Interviewer: The target is a HEPN domain-containing protein from Burkholderia.

Target sequence: MSPLDFIEVARLLAASQNSEAAMRSAVSRAYYGALHNCNECVPKDFAPKAEEFVDASSHRAIIDAMERWGRQLVPRRTEAQQAARLISKLKRLRVQADYKVTTEWDVDASACIATAEKIVQLTTDASGKYCSRENG

Starting nanobody: QVQLVESGGGLVQAGGSLRLSCAASRSDIRLHFMGWYRQAPGKQRELVADIDTGGNTEYADSVKGRFTIARDNAKNTAYLQMNSLKPEDTAVYYCNALSFIGGLLDLWGQGTQVTVSS

Predicted starting complex, target first:
């Protein structure tokens, strides 16, 4: 199973029923697809270290790693920077989708799915060609 | 075409205050995360503060307690109140508007210089 499978599930949820629960679930799946992709694409030198999980969630540790990647003098560092920014915003929307169930839901699940896809594209571009999601 | 125009930058002595404004045209900021980023010479652009559509805020650790982001939806403008300024706050400050409603829209202003003298 790959991160793209989560994003495909998000598409199916967004398309199958137009319920708020389905839309919230789509946002959550899109976010996890993007997050997992970031974790697999981030170079080993910038990957989270064990001590980062002591005082921070694995989500924050992965996002911090993306930010470290974007600060390096590497080809396409701008793509890593933008991926880090977008995943951070998508994380905040995922928190709303999963946990703020009594508030009005006006977030566009399709926009969140497109954002997850953009994060995948940006991390692919930033990694060059050896992200584990490329088959062939 | 939607545009963001920053204003309010300038030269200020350490300990002073500035208020940055970001006016949006042809778009309703109620639908956007509004954010301020900064880039110092020789450094990468970093998040300073943002505010989501519901008014929830995030701040960089280096500015917590000194800077406040706000939105005025009636004036279609986001603000960054910067108090107790330090020389290390010297940077070009950029406004960002990011929307997840009706598609992904990710807009940047041209930037405004803030210079804090010691």
């Amino acid at each position: 199973m790959s991160p793209l499978d989560f994003i495909e599930v998000a598409r199916l949820l967004a398309a199958s029923q137009n319920s708020e629960a389905a839309m919230r679930s789509a946002v959550s799946r899109a976010y996890y697809g993007a997050l997992h992709n970031c974790n697999e694409c981030v170079p080993k030198d910038f990957a989270p270290k064990a001590e980062e999980f002591v005082d921070a969630s694995s989500h924050r540790a992965i996002i911090d790693a993306m930010e470290r990647w974007g600060r390096q003098l590497v080809p396409r560092r701008t793509e890593a920077q933008q991926a880090a920014r977008l995943i951070s915003k998508l994380k905040r929307l995922r928190v709303q989708a999963d946990y703020k169930v009594t508030t009005e839901w006006d977030v566009d699940a399709s926009a969140c799915i497109a954002t997850a896809e953009k994060i995948v594209q940006l991390t692919t571009d930033a990694s060059g060609k050896y992200c584990s999601r490329e088959n062939g | 075409q939607v545009q963001l125009v920053e204003s309010g930058g300038g030269l200020v002595q350490a300990g002073g205050s500035l208020r940055l404004s970001c006016a949006a045209s042809r778009s309703d900021i109620r639908l956007h995360f509004m954010g301020w980023y900064r880039q110092a010479p020789g450094k990468q652009r970093e998040l300073v503060a943002d505010i989501d559509t519901g008014g929830n805020t995030e701040y960089a650790d280096s500015v917590k307690g000194r800077f406040t982001i706000a939105r005025d939806n009636a004036k279609n403008t986001a603000y960054l109140q910067m108090n107790s300024l330090k020389p290390e706050d010297t940077a070009v400050y950029y406004c960002n508007a990011l929307s997840f409603i009706g598609g992904l829209l990710d807009l940047w202003g041209q930037g405004t210089q803030v210079t804090v003298s010691s």

Designer: All structures and binding effects here are computed predictions that would need confirming by experiment.

Interviewer: Numbering sequentially along each chain, what does the binder change N96Q do to binding?

Designer: Predicted binding becomes far weaker. Asn96, in CDR3, hydrogen-bonds to the target's Arg85. Glutamine keeps the amide but adds a carbon, so it may not fit, though the candidate has no reliable pose to show that.

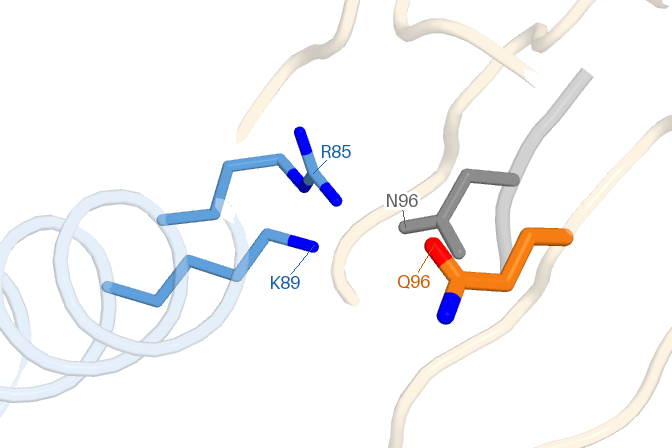
N96Q near target Arg85 and Lys89, with the old side chain gray, the new one orange and target residues blue. The close-ups each come from a single predicted structure, whose polar contacts are dashed; the description keeps to bonds found in a majority of the models.

Interviewer: Is the candidate with F33W, D52R, N56S and L104W an improvement over the parent?

Designer: No, it's predicted to be a large step backward, with no dependable pose. In the parent, Phe33, Asp52 and Asn56 all engage the target's Arg92, while Leu104 only grazes the surface. D52R swaps a salt bridge for possible repulsion, but no single change can be blamed.

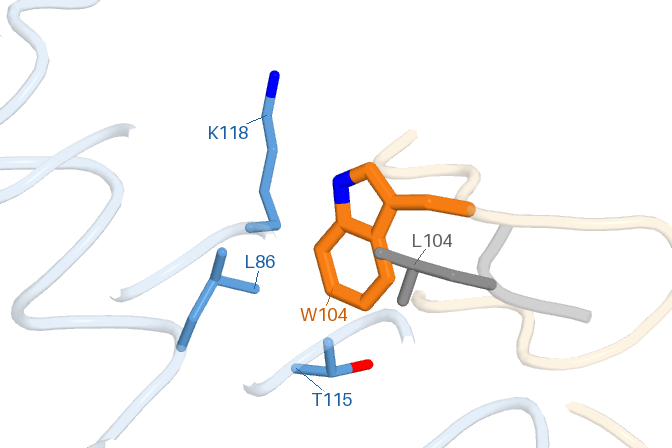
L104W with target Leu86, Thr115 and Lys118.

Interviewer: Verdict on L104P?

Designer: Detrimental, by prediction. Proline at this CDR3 position rests against the target's Leu86 and Lys118, where leucine makes little contact, and binder Phe100 loses target Ala111. Proline's constraint on the loop backbone may outweigh the new packing.

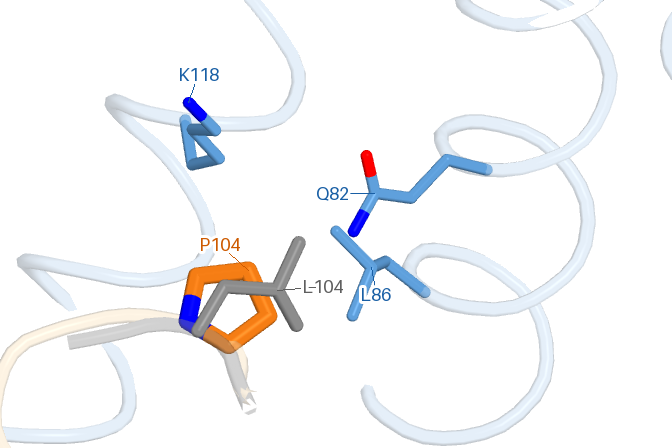
L104P with target Gln82, Leu86 and Lys118, the old binder laid onto the new pose.

Interviewer: Would you estimate that L104F improves, impairs or maintains binding?

Designer: It likely improves it, and this becomes the parent. Phe104 packs against target Leu86, and binder Gln44 gains target Arg77, although Phe100 again loses Ala111. Proline also reaches Leu86, so the advantage may lie in covering that hydrophobic residue without straining the loop.

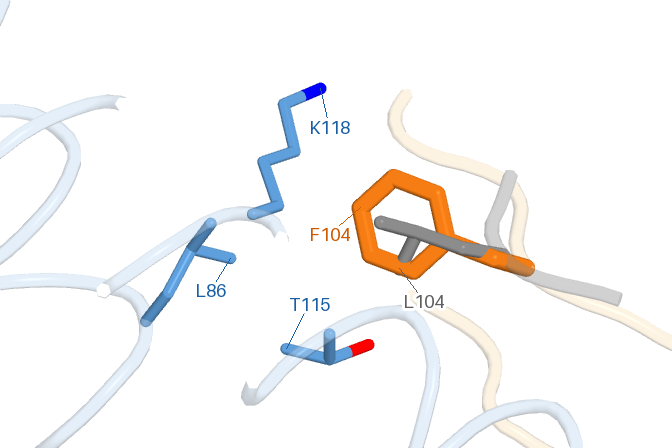
L104F with target Leu86, Thr115 and Lys118.

Interviewer: What consequence does G102R have?

Designer: Essentially none for predicted binding, so the parent stays. Glycine and arginine at this CDR3 position both just brush the target's Asp108, and no salt bridge forms. New contacts from binder Gln44 to target Gln81 and binder Ile101 to target Val107 bring no clear gain.

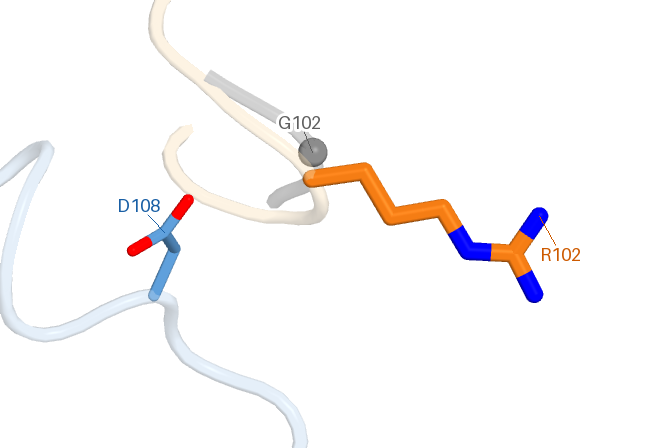
G102R with target Asp108.

Interviewer: Does F33A improve on the parent?

Designer: No, the prediction is far worse. Phe33, in CDR1, lies against the target's Lys89, Arg92 and Leu93, whose carbon chains offer a nonpolar surface despite the charged tips of the first two. Alanine is presumably too small to cover it, and no trustworthy pose emerges.

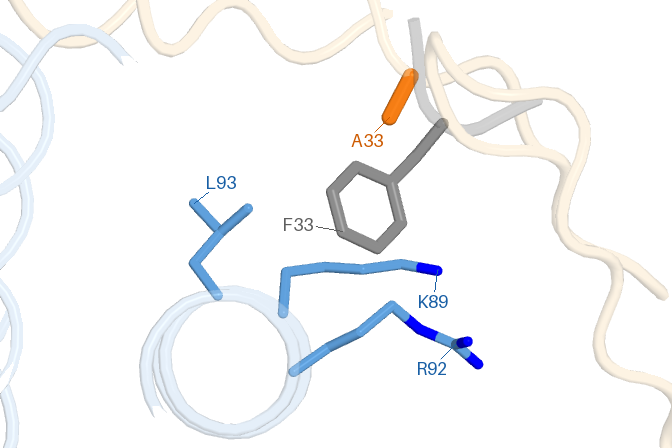
F33A with target Lys89, Arg92 and Leu93.

Interviewer: Your verdict on T53S?

Designer: Beneficial in the predictions, and it is carried forward. Thr53, in CDR2, hardly meets target Gln96, and serine has no stable contact, so local contacts don't explain it. The gain may be indirect: binder Arg30 forms a salt bridge with target Asp106, while binder His32 hydrogen-bonds to that aspartate and packs against target Val107. Meanwhile, binder Asp52 and Gly103 lose their bonds to target Arg92 and Asp108, respectively.

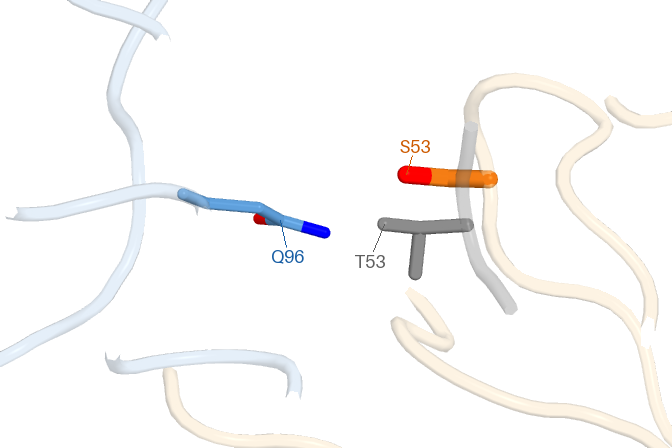
T53S with target Gln96.

Interviewer: Do R30K, L98M, I101N and G102R together improve, impair or maintain binding?

Designer: They likely improve it, and all four enter the parent. In CDR1, Lys30 keeps arginine's salt bridge to target Asp106. In CDR3, Met98 extends leucine's packing on target Lys89 to Arg85, and Asn101 replaces packing on target Asp106 with a hydrogen bond to its backbone. Arg102 loses glycine's backbone bond to target Asp108, but Gly103 regains one. Flexible methionine and polar asparagine may suit these surfaces, though neither is tried alone.

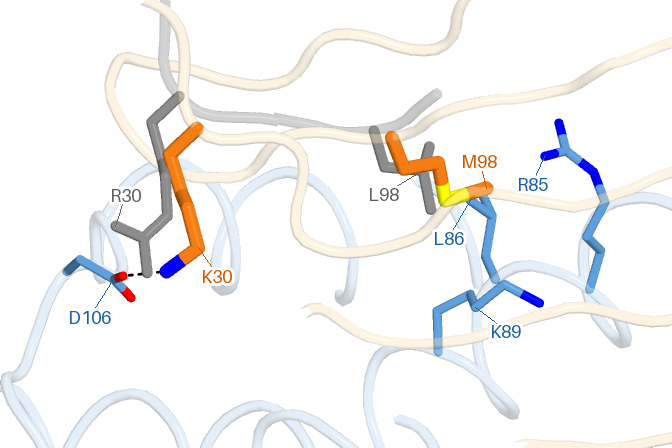
L98M and R30K with target Arg85, Leu86, Lys89 and Asp106.

Interviewer: What happens to binding with F100I?

Designer: It is predicted to become far weaker. Phe100, in CDR3, nestles against the target's Leu93, Ala111 and Thr115, and its backbone bonds to that of Asp108. Isoleucine instead meets Ala114 and Thr115 in a shifted pose, without the backbone bond, and binder Lys30 moves from target Asp106 to Asp108. A short, branched side chain seems a poor substitute for the ring.

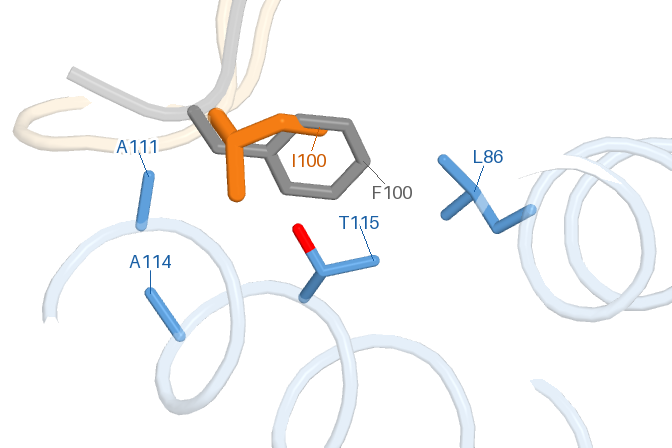
F100I with target Leu86, Ala111, Ala114 and Thr115, the old binder laid onto the new pose.

Interviewer: Is F33K an improvement?

Designer: No, it's a large predicted setback, and the binder cannot be placed with confidence. Lysine removes the ring covering target Lys89, Arg92 and Leu93, and probably adds repulsion beside the two basic residues.

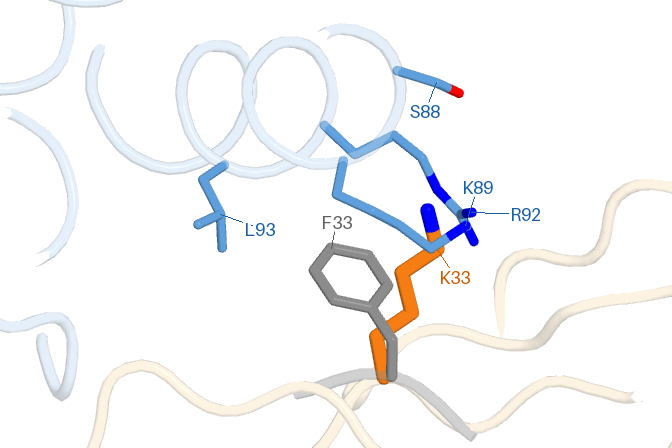
F33K with target Ser88, Lys89, Arg92 and Leu93, the candidate laid onto the parent's pose.

Interviewer: And the verdict on F33V?

Designer: Strongly detrimental, as modelled. Valine holds on to target Lys89 but misses Arg92 and Leu93, and binder Lys30 loses its salt bridge to target Asp106. Some contacts appear elsewhere, yet hydrophobicity without the ring's reach seems insufficient.

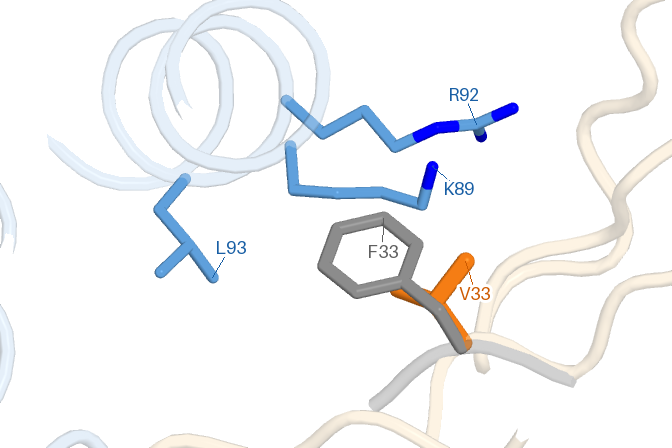
F33V with target Lys89, Arg92 and Leu93.

Interviewer: What is your estimate for H32K?

Designer: It likely impairs binding. His32, in CDR1, packs against target Leu93 and Val107 and hydrogen-bonds to both the backbone and side chain of target Asp106. Lysine keeps the packing, bonds to target Gln96 and forms a salt bridge with Asp106, but binder Lys30 loses its own. The two lysines may be competing for one partner.

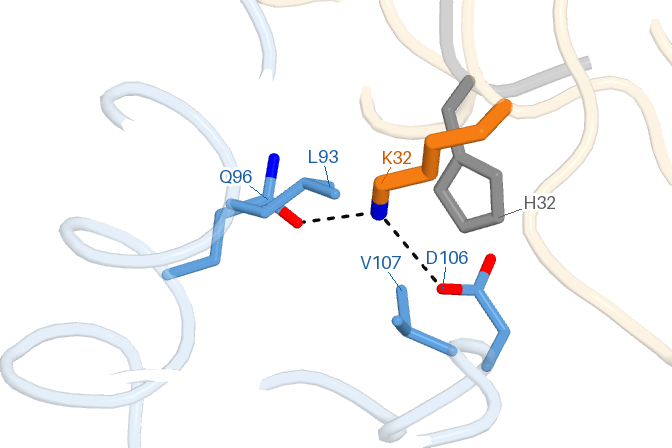
H32K with target Leu93, Gln96, Asp106 and Val107.

Interviewer: What consequence do D50I, I51V, N96D and F104L have together?

Designer: Computed binding becomes weaker. In CDR2, Ile50 gives up aspartate's salt bridges to target Lys89 and Arg92 and merely packs against Lys89, while position 51 has little contact either way. Asp96 gains salt bridges to target Arg85 and Lys89, but Leu104 lacks phenylalanine's packing on target Leu86. The losses seem to outweigh the gains, though the effects can't be separated.

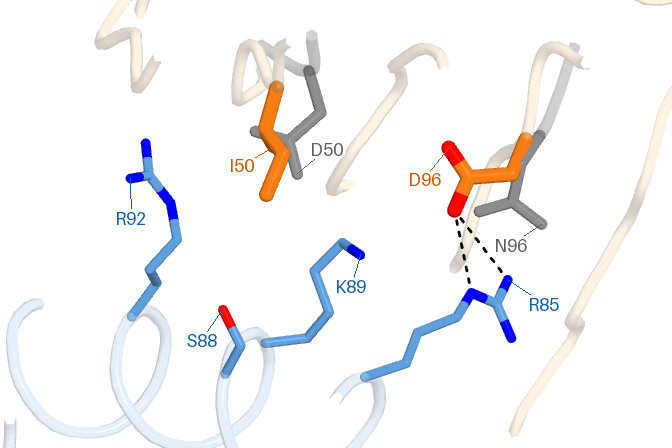
D50I and N96D with target Arg85, Ser88, Lys89 and Arg92.

Interviewer: Is M98W better than the parent?

Designer: No, it's predicted to be a step backward. Tryptophan keeps methionine's contacts with target Arg85 and Lys89 and adds Leu86, while binder Gln44 loses its bond to the backbone of target Gly70. The contacts don't clearly explain this; the bulky ring may disturb how the binder sits.

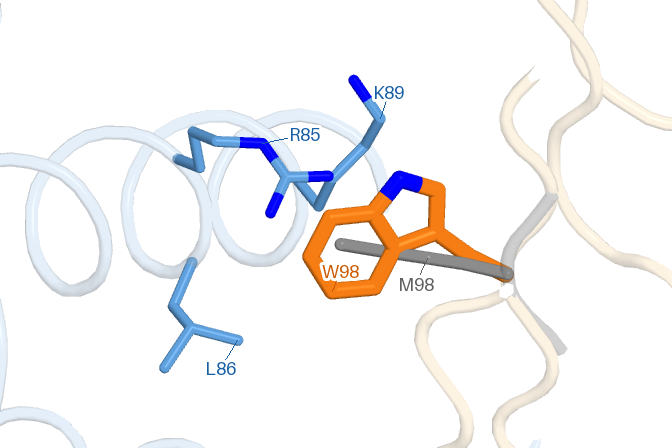
M98W with target Arg85, Leu86 and Lys89.

Interviewer: Verdict on F100M?

Designer: Predicted to be detrimental. Methionine preserves the contacts with target Leu93, Ala111, Thr115 and Asp108, and even adds Cys112, although binder Met98 loses target Arg85. A flexible chain may fill this site less snugly than a rigid, flat ring.

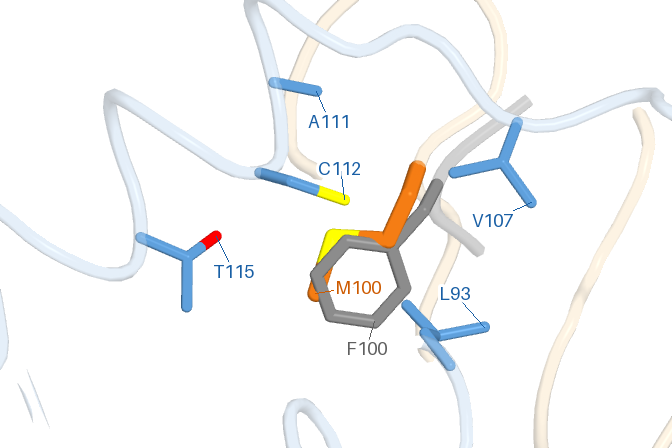
F100M with target Leu93, Val107, Ala111, Cys112 and Thr115.

Interviewer: Would F33Y improve, impair or maintain binding?

Designer: It likely impairs it. Tyrosine retains the packing on target Lys89, Arg92 and Leu93 and adds a hydrogen bond to the Lys89 backbone. However, binder His32 loses Leu93 and binder Asn56 loses its bond to Arg92, which suggests that accommodating the hydroxyl unsettles nearby contacts.

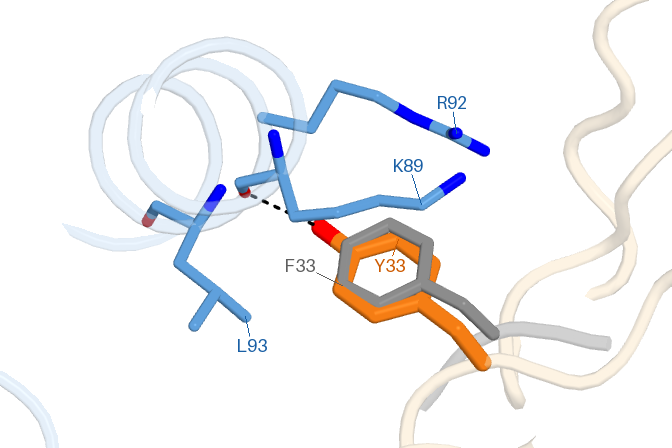
F33Y with target Lys89, Arg92 and Leu93.

Interviewer: How does binding respond to N56T, M98L, F100L and N101G?

Designer: It is expected to become far weaker. Thr56 keeps the backbone bond to target Arg92, but Leu98 loses target Arg85, Leu100 loses target Thr115, and Gly101 loses the bond to target Asp106. The binder's Gln44 also lets go of target Gly70 and Arg77. Several losses probably add up, with no one change isolated.

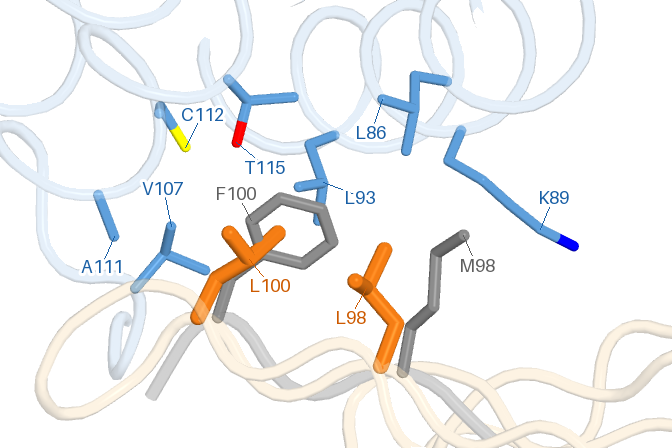
F100L and M98L with target Leu86, Lys89, Leu93, Ala111 and Thr115.

Interviewer: Is F100D an improvement over the parent?

Designer: No, it's a large step backward in the predictions. Aspartate only skims target Asp108 and Ala111, losing the ring's packing and the backbone bond, and binder His32 moves from target Asp106 to Asp108. A small, negative side chain presumably suits neither the largely nonpolar site nor its acidic neighbour.

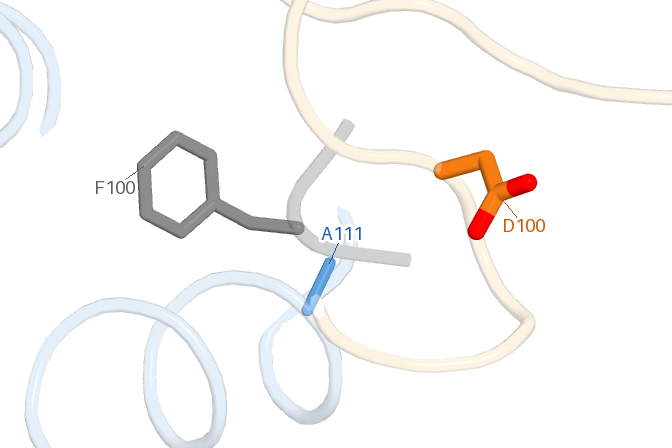
F100D with target Ala111, the old binder laid onto the new pose.

Interviewer: Which design comes out best overall?

Designer: The one carrying R30K, T53S, L98M, I101N, G102R and L104F. It is predicted to bind far better than the start, with a confidently modelled interface.

Final sequence: QVQLVESGGGLVQAGGSLRLSCAASRSDIKLHFMGWYRQAPGKQRELVADIDSGGNTEYADSVKGRFTIARDNAKNTAYLQMNSLKPEDTAVYYCNAMSFNRGFLDLWGQGTQVTVSS

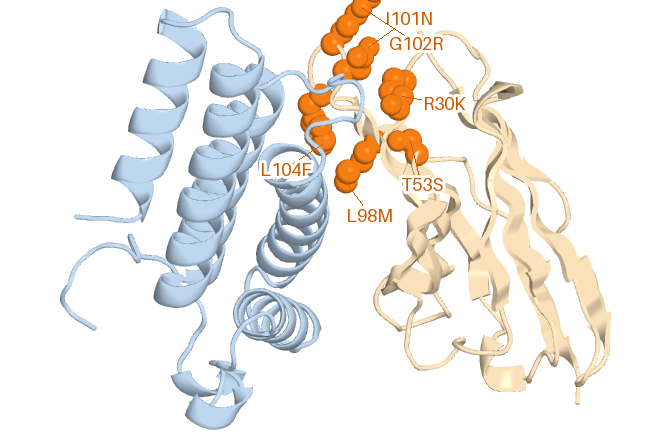
The whole final complex, target pale blue and binder pale orange, with side chains that differ from the start as orange spheres.

Interviewer: What does this target want from a binder?

Designer: Above all, the predictions favor phenylalanine at binder positions 33 and 100, the first against target Lys89, Arg92 and Leu93, the second against Leu93, Ala111 and Thr115. They also favor phenylalanine at 104, over target Leu86, and methionine rather than tryptophan at 98.

Around that core, the favored design matches charges. Binder Asp50, Glu58 and Asp106 pair with the basic surface of target Arg60, Arg85, Lys89 and Arg92. Binder Lys30, His32 and Asn101 offer a positive charge and hydrogen bonds to the target's own Asp106, and framework Gln44 bonds to target Gly70, Arg71 and Gln81.

The predictions argue against shrinking or charging the side chains at 33 and 100, and against proline at 104 or lysine at 32 beside Lys30. Even conservative changes, such as tyrosine at 33 or glutamine at 96, are disfavored, and an added contact is no gain if it disturbs the fit around it.